User: The target is a Bet v I/major latex protein domain-containing protein from Arachis: MAISGKISVEVVIQVPGSKFFQILAKELHNIQNICEGVHGANLHEGDDWHCTDSVKNWTCLVDNKVITCKEKIEAIDEEKKLIQFSIFDGDIGQNYKLFKSNVQVTETNNESASVKWTIEYEKINEDVKTPYGYLELLEKVTIEVGDHLHKA

The starting design is a 66-residue minibinder: MENERVIVVSINNDEYDATFRDEDGSRVRIINEANMTDAEFEEFIEFLRRYSERHRHRFHVEVVDD

In silico complex, binder last:
Amino acid sequence: MAISGKISVEVVIQVPGSKFFQILAKELHNIQNICEGVHGANLHEGDDWHCTDSVKNWTCLVDNKVITCKEKIEAIDEEKKLIQFSIFDGDIGQNYKLFKSNVQVTETNNESASVKWTIEYEKINEDVKTPYGYLELLEKVTIEVGDHLHKA
Amino acid sequence: MENERVIVVSINNDEYDATFRDEDGSRVRIINEANMTDAEFEEFIEFLRRYSERHRHRFHVEVVDD
């Protein structure tokens, strides 16, 4: 029996939301240099990390295991500070028929923001775990990017 | 007698919401859809327990008044 669901993590960070969003929208390639749990990333297809046509390879630490997957940006809305990703292949494709994430950045004031990641998934079968480990990676990325920006 | 950490889960707009605060005022909310099966709910609670333990140096667990 296939099981689908949606889980979210919302993190309040002490940096302006526009600065956080800019990292994702314009410096996605730099995540591997900022974040401990992101071991590597490279372009699989395309020339521009931040367009809808490019496909990225990611190598990350999830639940104490090194995993790989491909990622594609489906949409960027700069006014709403929302990015939608499709995640596939590698370890993701072996466990999920569908795996989408989005990030919504909301300004709370001049110097802080709320960052909400949502994973929408469909498991290949009942034995697959809910992707809490991936959600925790996204929470950790948010914290580490925020810390990186706060020091600068 | 016991130093037991309490995880508070509340329901907001048909979602289960677990909120954690760290020492510098940052907030983390972990949110799941309502209408989980019993097995899915147990999995969620077990994740929250493990998450809380891994991050015990970051967060104080708060009791939410009804």

Where do they meet?

Expert: All structures and binding outcomes here come from computation, not measurement. I mark target residues as such; all others are the binder's.

The binder's third strand pairs with a target strand, with backbone hydrogen bonds from R27, R29 and I31 to target V12, E10 and S8. On the binder's first helix, E43, F44 and F47 gather around target Y132, while Y51 and R54 reach target E136 and E139. Each step is compared with the incumbent, the best design so far.

User: What happens with I30V, N32A and N35E?

Expert: The step is predicted to be deleterious. On the pairing strand, I30 grazes target S8 and V9, while N32 touches target I7 and hydrogen-bonds to target Y132. Loop residue N35 has no lasting contact. Trimming the strand might loosen the fit, but the variant cannot be placed reliably, so the cause is unclear. The starting design stays.

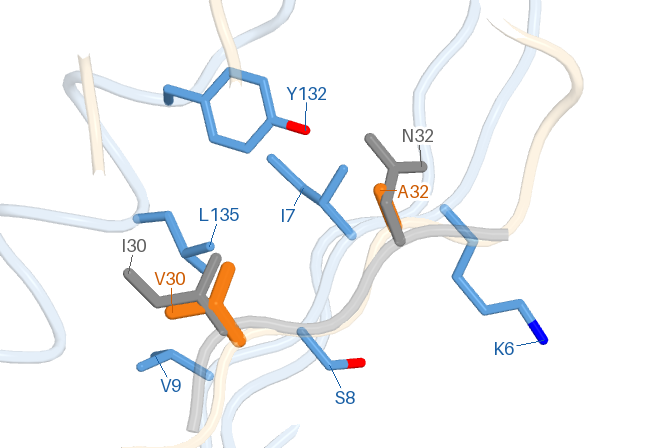
N32A and I30V near target I7, V9 and Y132, with old side chains gray, new ones orange and target residues blue. In every panel, a dashed line is a polar contact in that particular model; some don't hold up in repeat predictions, and the text doesn't count them.

User: How about S26M, R27I and F44L?

Expert: These are computed to be unfavorable and are dropped. S26 brushes target V12 and Q14, R27 pairs with target V12, and F44 rests against target Y132. Leucine gives up an aromatic contact, a possible cost, though the variant's position is too uncertain to check.

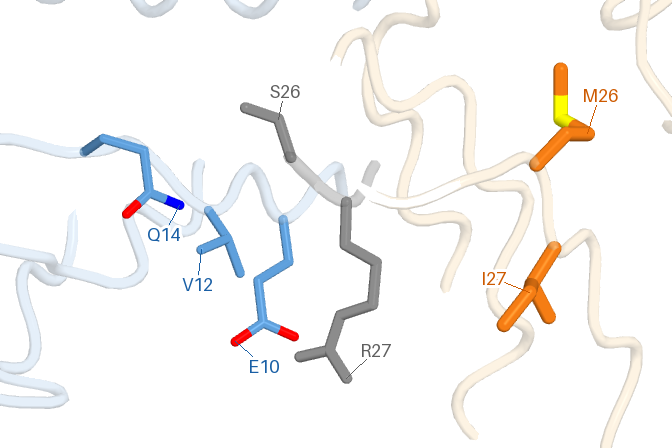
R27I and S26M, laid onto the earlier design's pose, beside target E10, V12 and Q14.

User: And S26R, V28I and N32A?

Expert: This combination is predicted to be beneficial and becomes the incumbent. Where serine hardly reached the target, R26 lies against target V11 and I143 and forms a salt bridge with target D147. I28 keeps valine's contact with target V11, while A32 gives up the hydrogen bond to target Y132. Arginine's long stem and charged tip suit that mixed greasy and acidic patch, a plausible source of the gain, though no swap is isolated.

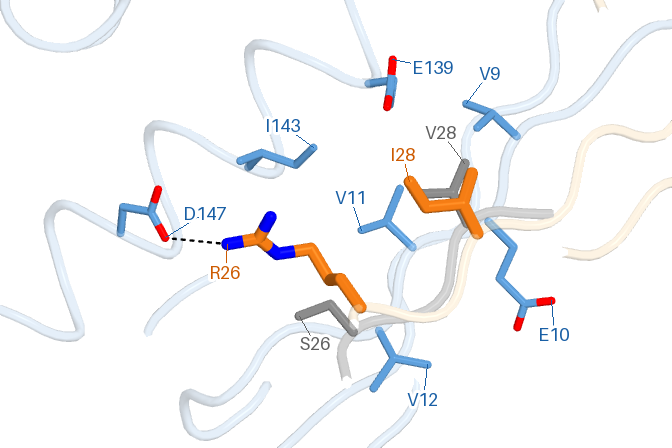
V28I and S26R with target V11, I143 and D147.

User: What do I28Y, E33H and E43D do?

Expert: They are predicted to be strongly deleterious, so the incumbent stands. I28 touches target V11, E33 pairs with target K6, and E43 hydrogen-bonds to target T130. No dependable complex emerges for the variant. Tyrosine may crowd the strand, or the shorter aspartate may fall short of target T130.

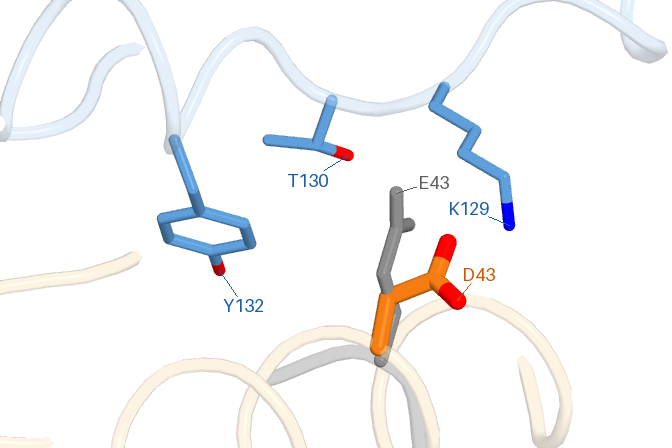
E43D beside target K129, T130 and Y132.

User: Next, R27V with F47Y?

Expert: The pair is predicted to be neutral and is not kept. V27 loses arginine's salt bridge to target E10 but preserves the backbone bond to target V12. Y47 meets target Y132 and E136 as phenylalanine does. The salt bridge therefore looks dispensable.

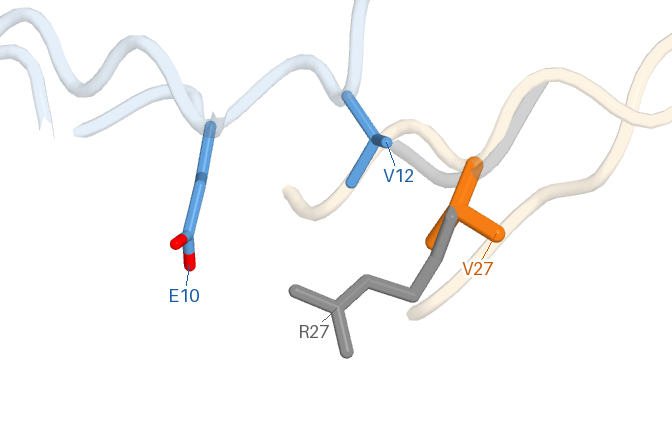
R27V next to target E10 and V12.

User: What about I31L and A32E?

Expert: That step is computed to be unfavorable and is discarded. L31 still pairs with target S8. E32 reaches target I7 and hydrogen-bonds to target Y132, both of which alanine only skims. However, I28 loses target V11, and E33 loses some of its hold on target G5 and K6. The longer side chain may gain its bond by unsettling the strand.

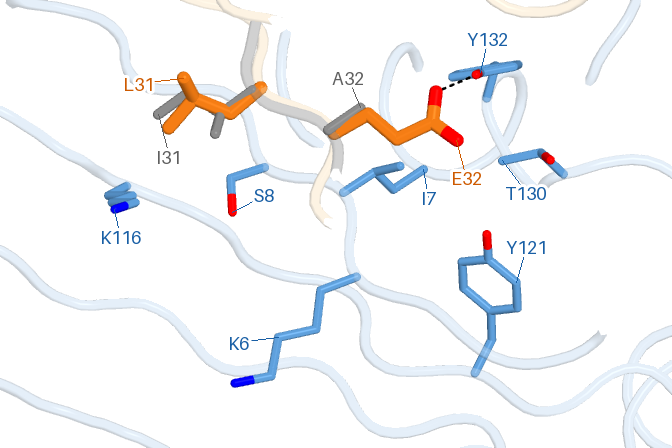
I31L and A32E with target I7, S8 and Y132.

User: And F44W together with R54E?

Expert: Their effect is predicted to be neutral, leaving the incumbent in place. W44 keeps an aromatic ring against target Y132. E54 replaces salt bridges to target E136 and E139 with a like charge near target E136, but also removes a positive charge near target K140. The helix seems to depend little on those bridges.

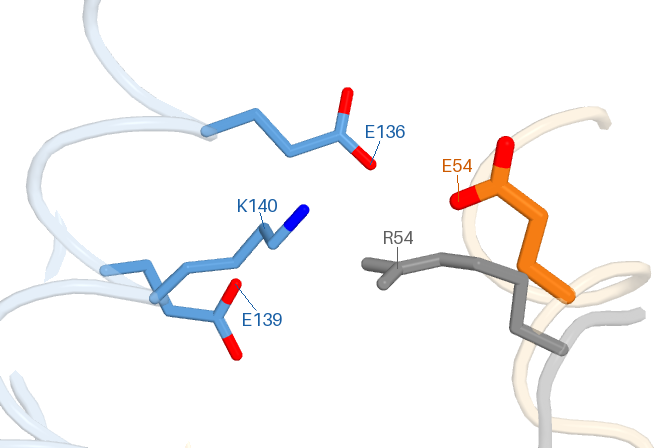
R54E facing target E136, E139 and K140.

User: How do R27A, E33R and F47L fare?

Expert: They are computed to be highly unfavorable and are set aside. The swaps remove side chains that touch target V12, K6 and Y132, respectively, and the new binding mode is unresolved. Alanine offers little surface and favors strands less, while R33 could repel target K6. Either might contribute.

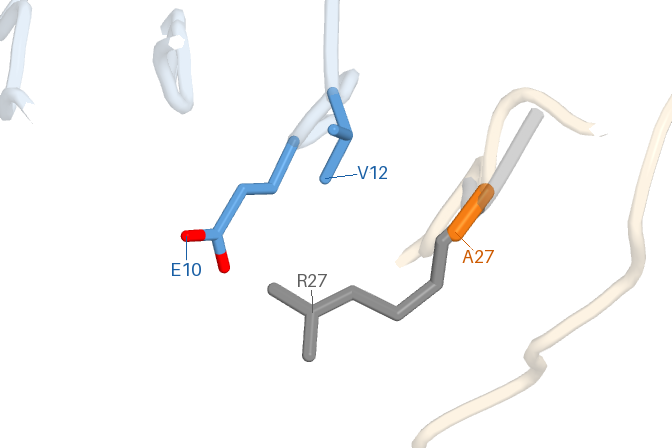
R27A near target E10 and V12.

User: What if F47L comes with R27M?

Expert: Then the result is predicted to be neutral, and the incumbent remains. M27 trades the salt bridge for nonpolar contact with target E10 and still pairs with target V12. L47 retains target Y132 and E136. Since leucine is tolerated here, the previous drop more likely involves R27A, E33R or the combination.

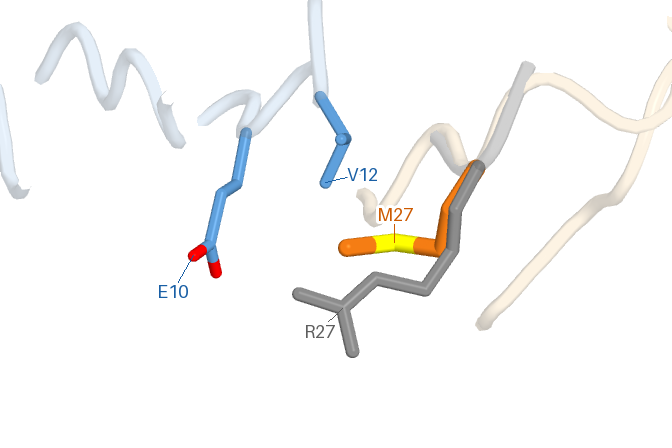
R27M alongside target E10 and V12.

User: What comes of R26K, A32I and N35S?

Expert: A strongly deleterious effect is predicted, and none is retained. R26 bridges to target D147, A32 sits close to target I7 and Y132, and N35 just reaches target A2. Lysine keeps the charge but lacks arginine's broad hydrogen-bonding tip, and isoleucine may be too bulky at 32. Without a trustworthy placement, both remain guesses.

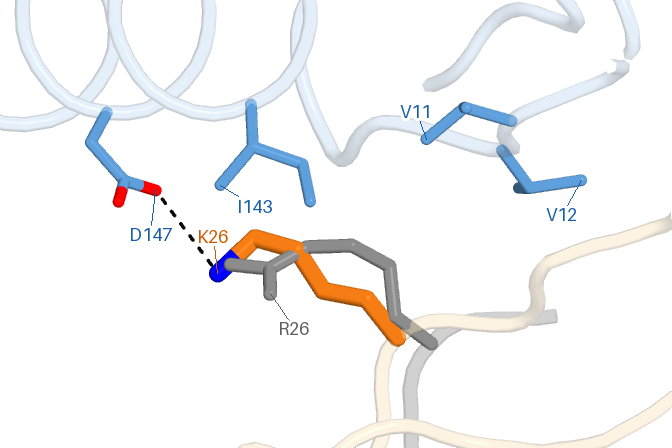
R26K with target V11, I143 and D147.

User: And E33L plus R54F?

Expert: These swaps are predicted to be neutral and go no further. L33 keeps the backbone pairing with target K6 while losing glutamate's additional hydrogen bond. F54 gives up the salt bridges to target E136 and E139 and makes no stable contact. Neither original charge appears essential.

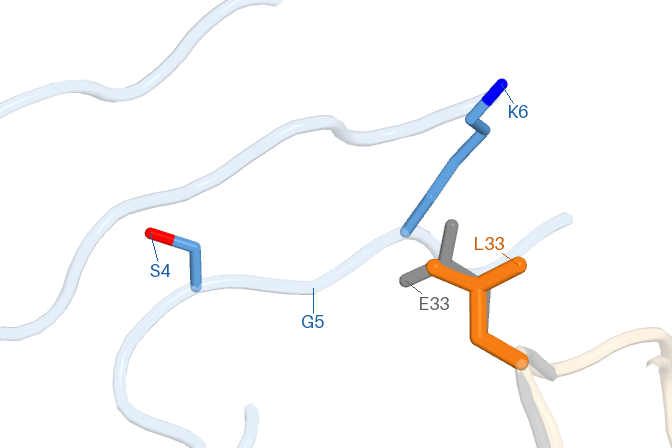
E33L beside target S4, G5 and K6.

User: What about I28V, E40D and F44V?

Expert: The set is computed to be very unfavorable, so the incumbent holds. Each swap shrinks a contacting side chain: I28 at target V11, E40 in a salt bridge with target K123, and F44 at target Y132. The variant has no reliable docked structure. Valine at 28 is compatible with the starting complex, so suspicion falls more on the helix swaps.

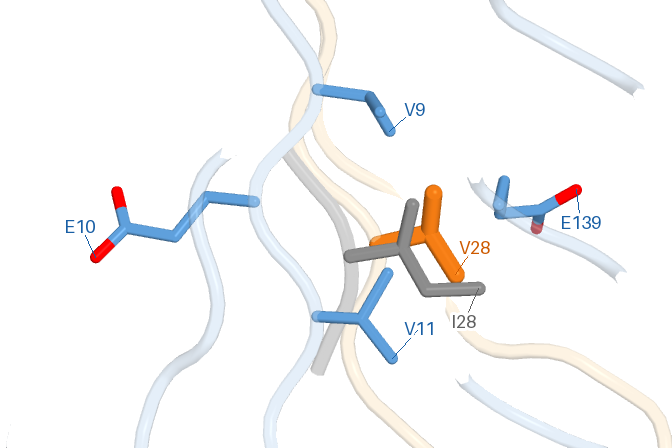
I28V near target V9, E10 and V11.

User: How does A34M with H57L do?

Expert: This step is computed to be favorable and gives a new incumbent. At the strand's end, A34 makes no consistent contact, whereas M34 lightly touches target S4 through I7, Y121, T130 and Y132. Loop position 57 stays off the target either way. Flexible methionine may fill a gap, but its contacts are faint, and others disappear, including I28 with target V11. The contacts explain the gain only partly.

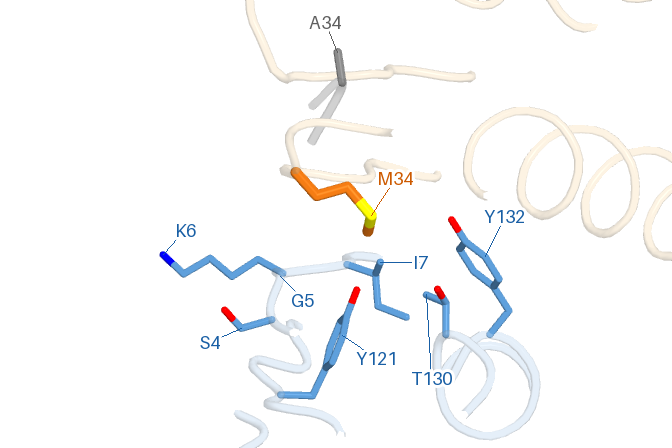
A34M near target G5, I7, Y121 and Y132, with the old binder laid onto the new pose.

User: Then I30V, I31V and E43Q?

Expert: Together they are predicted to be deleterious and are not adopted. V30 grazes the same target residues as isoleucine. V31 keeps its backbone bond to target S8 but loses the side-chain contact. Q43 loses glutamate's hydrogen bonds to the backbone and side chain of target T130. A carboxylate accepts such bonds better than an amide, making E43Q a likely contributor.

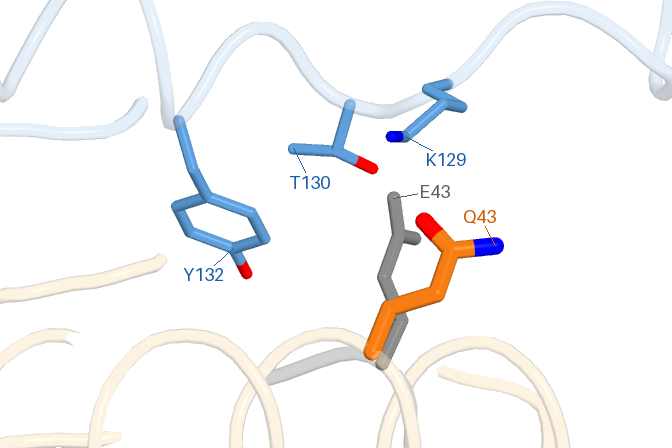
E43Q by target K129, T130 and Y132.

User: What happens with M34Q, E43W and R54K?

Expert: The outcome is computed to be strongly unfavorable, and the incumbent is unchanged. Q34 exchanges methionine's diffuse contacts for contact with target G5 and a hydrogen bond to target Y121. K54 keeps the salt bridge to target E136. W43 leans on target V128 and K129, abandoning target T130 and Y132. Losing glutamate's hydrogen bonds again coincides with a drop, though M34Q may share the blame.

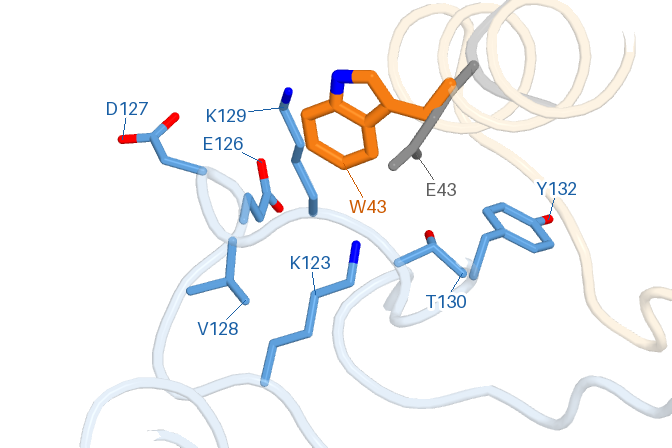
E43W among target V128, K129, T130 and Y132.

User: And R27I with F47R?

Expert: They are predicted to be deleterious and are left behind. I27 preserves arginine's contacts with target V12. R47 still touches target Y132 and adds salt bridges to target D63 and E136. Shielding a charge from water here may cost more than those bridges return, although isoleucine's part cannot be separated.

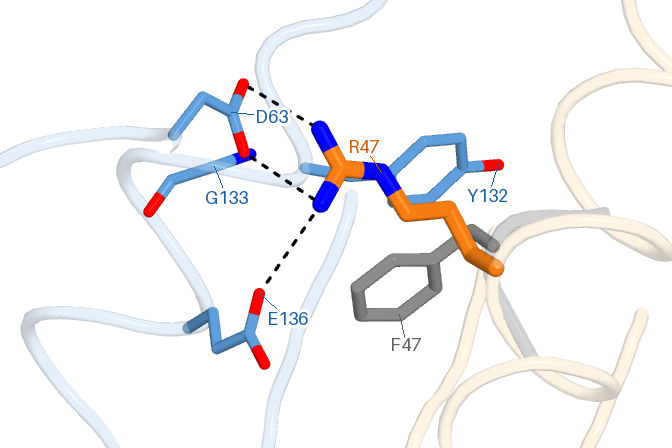
F47R with target D63, Y132 and E136.

User: What do S10R, I31V and T37D do?

Expert: This step is predicted to be beneficial, and all three swaps are carried forward. Loop residue D37 touches target M1, a contact threonine lacks, and I28 regains target V11. V31 keeps only its backbone bond to target S8. Position 10, on the first strand, stays clear of the target before and after. Credit cannot be assigned, but valine's presence here suggests I31V was not the main problem earlier.

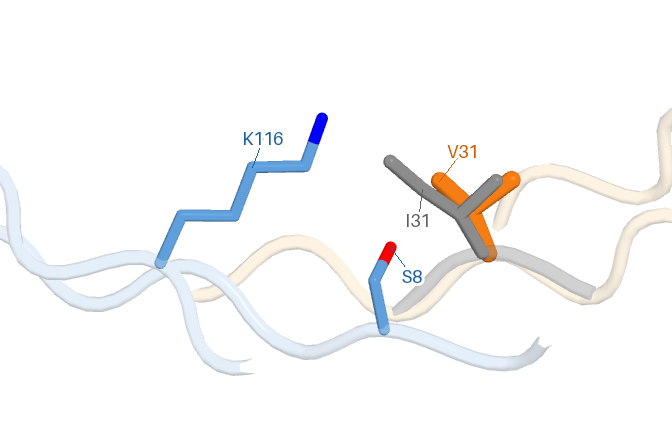
I31V beside target S8 and K116.

User: Which design is best overall?

Expert: The latest incumbent, combining S10R, S26R, V28I, I31V, N32A, A34M, T37D and H57L. It is predicted to be far better than the start, with a confidently modelled interface. Its sequence is: MENERVIVVRINNDEYDATFRDEDGRRIRIVAEMNMDDAEFEEFIEFLRRYSERHRLRFHVEVVDD

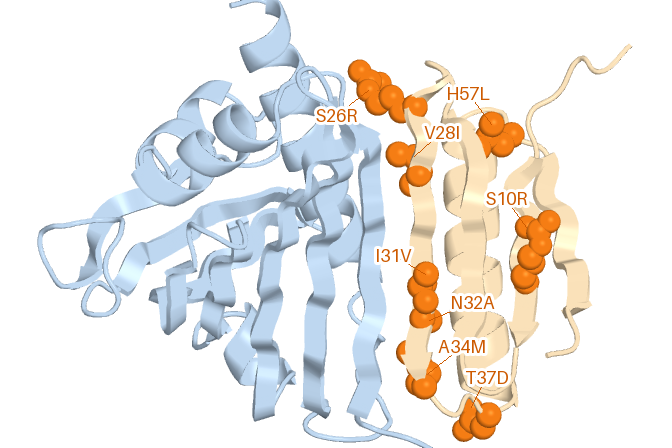
The final complex, with the target pale blue, the binder pale orange and side chains that differ from the start as orange spheres.

User: What does this target want from a binder?

Expert: The predictions favor a strand that pairs through binder positions 27, 29, 31 and 33 with target V12, E10, S8 and K6. Side chains there have some freedom: 27 accepts valine or methionine, and 33 accepts leucine. Between them, the best design puts isoleucines at 28 and 30 against target V11 and V9, and a small alanine at 32. Arginine at 26 reaches target D147, while methionine at 34 and aspartate at 37 accompany gains of less certain origin.

On the helix, the predictions favor glutamate at 43 for target T130, an aromatic ring at 44 and a sizable uncharged side chain at 47 for target Y132. Y51 hydrogen-bonds to target E139, and the charge at 54 seems optional.

Because the swaps come in groups, the cautions are inferences: avoid replacing R26 or E43, shrinking F44, charging position 47, or crowding 28 and 32. An added salt bridge or hydrogen bond does not by itself ensure better predicted binding.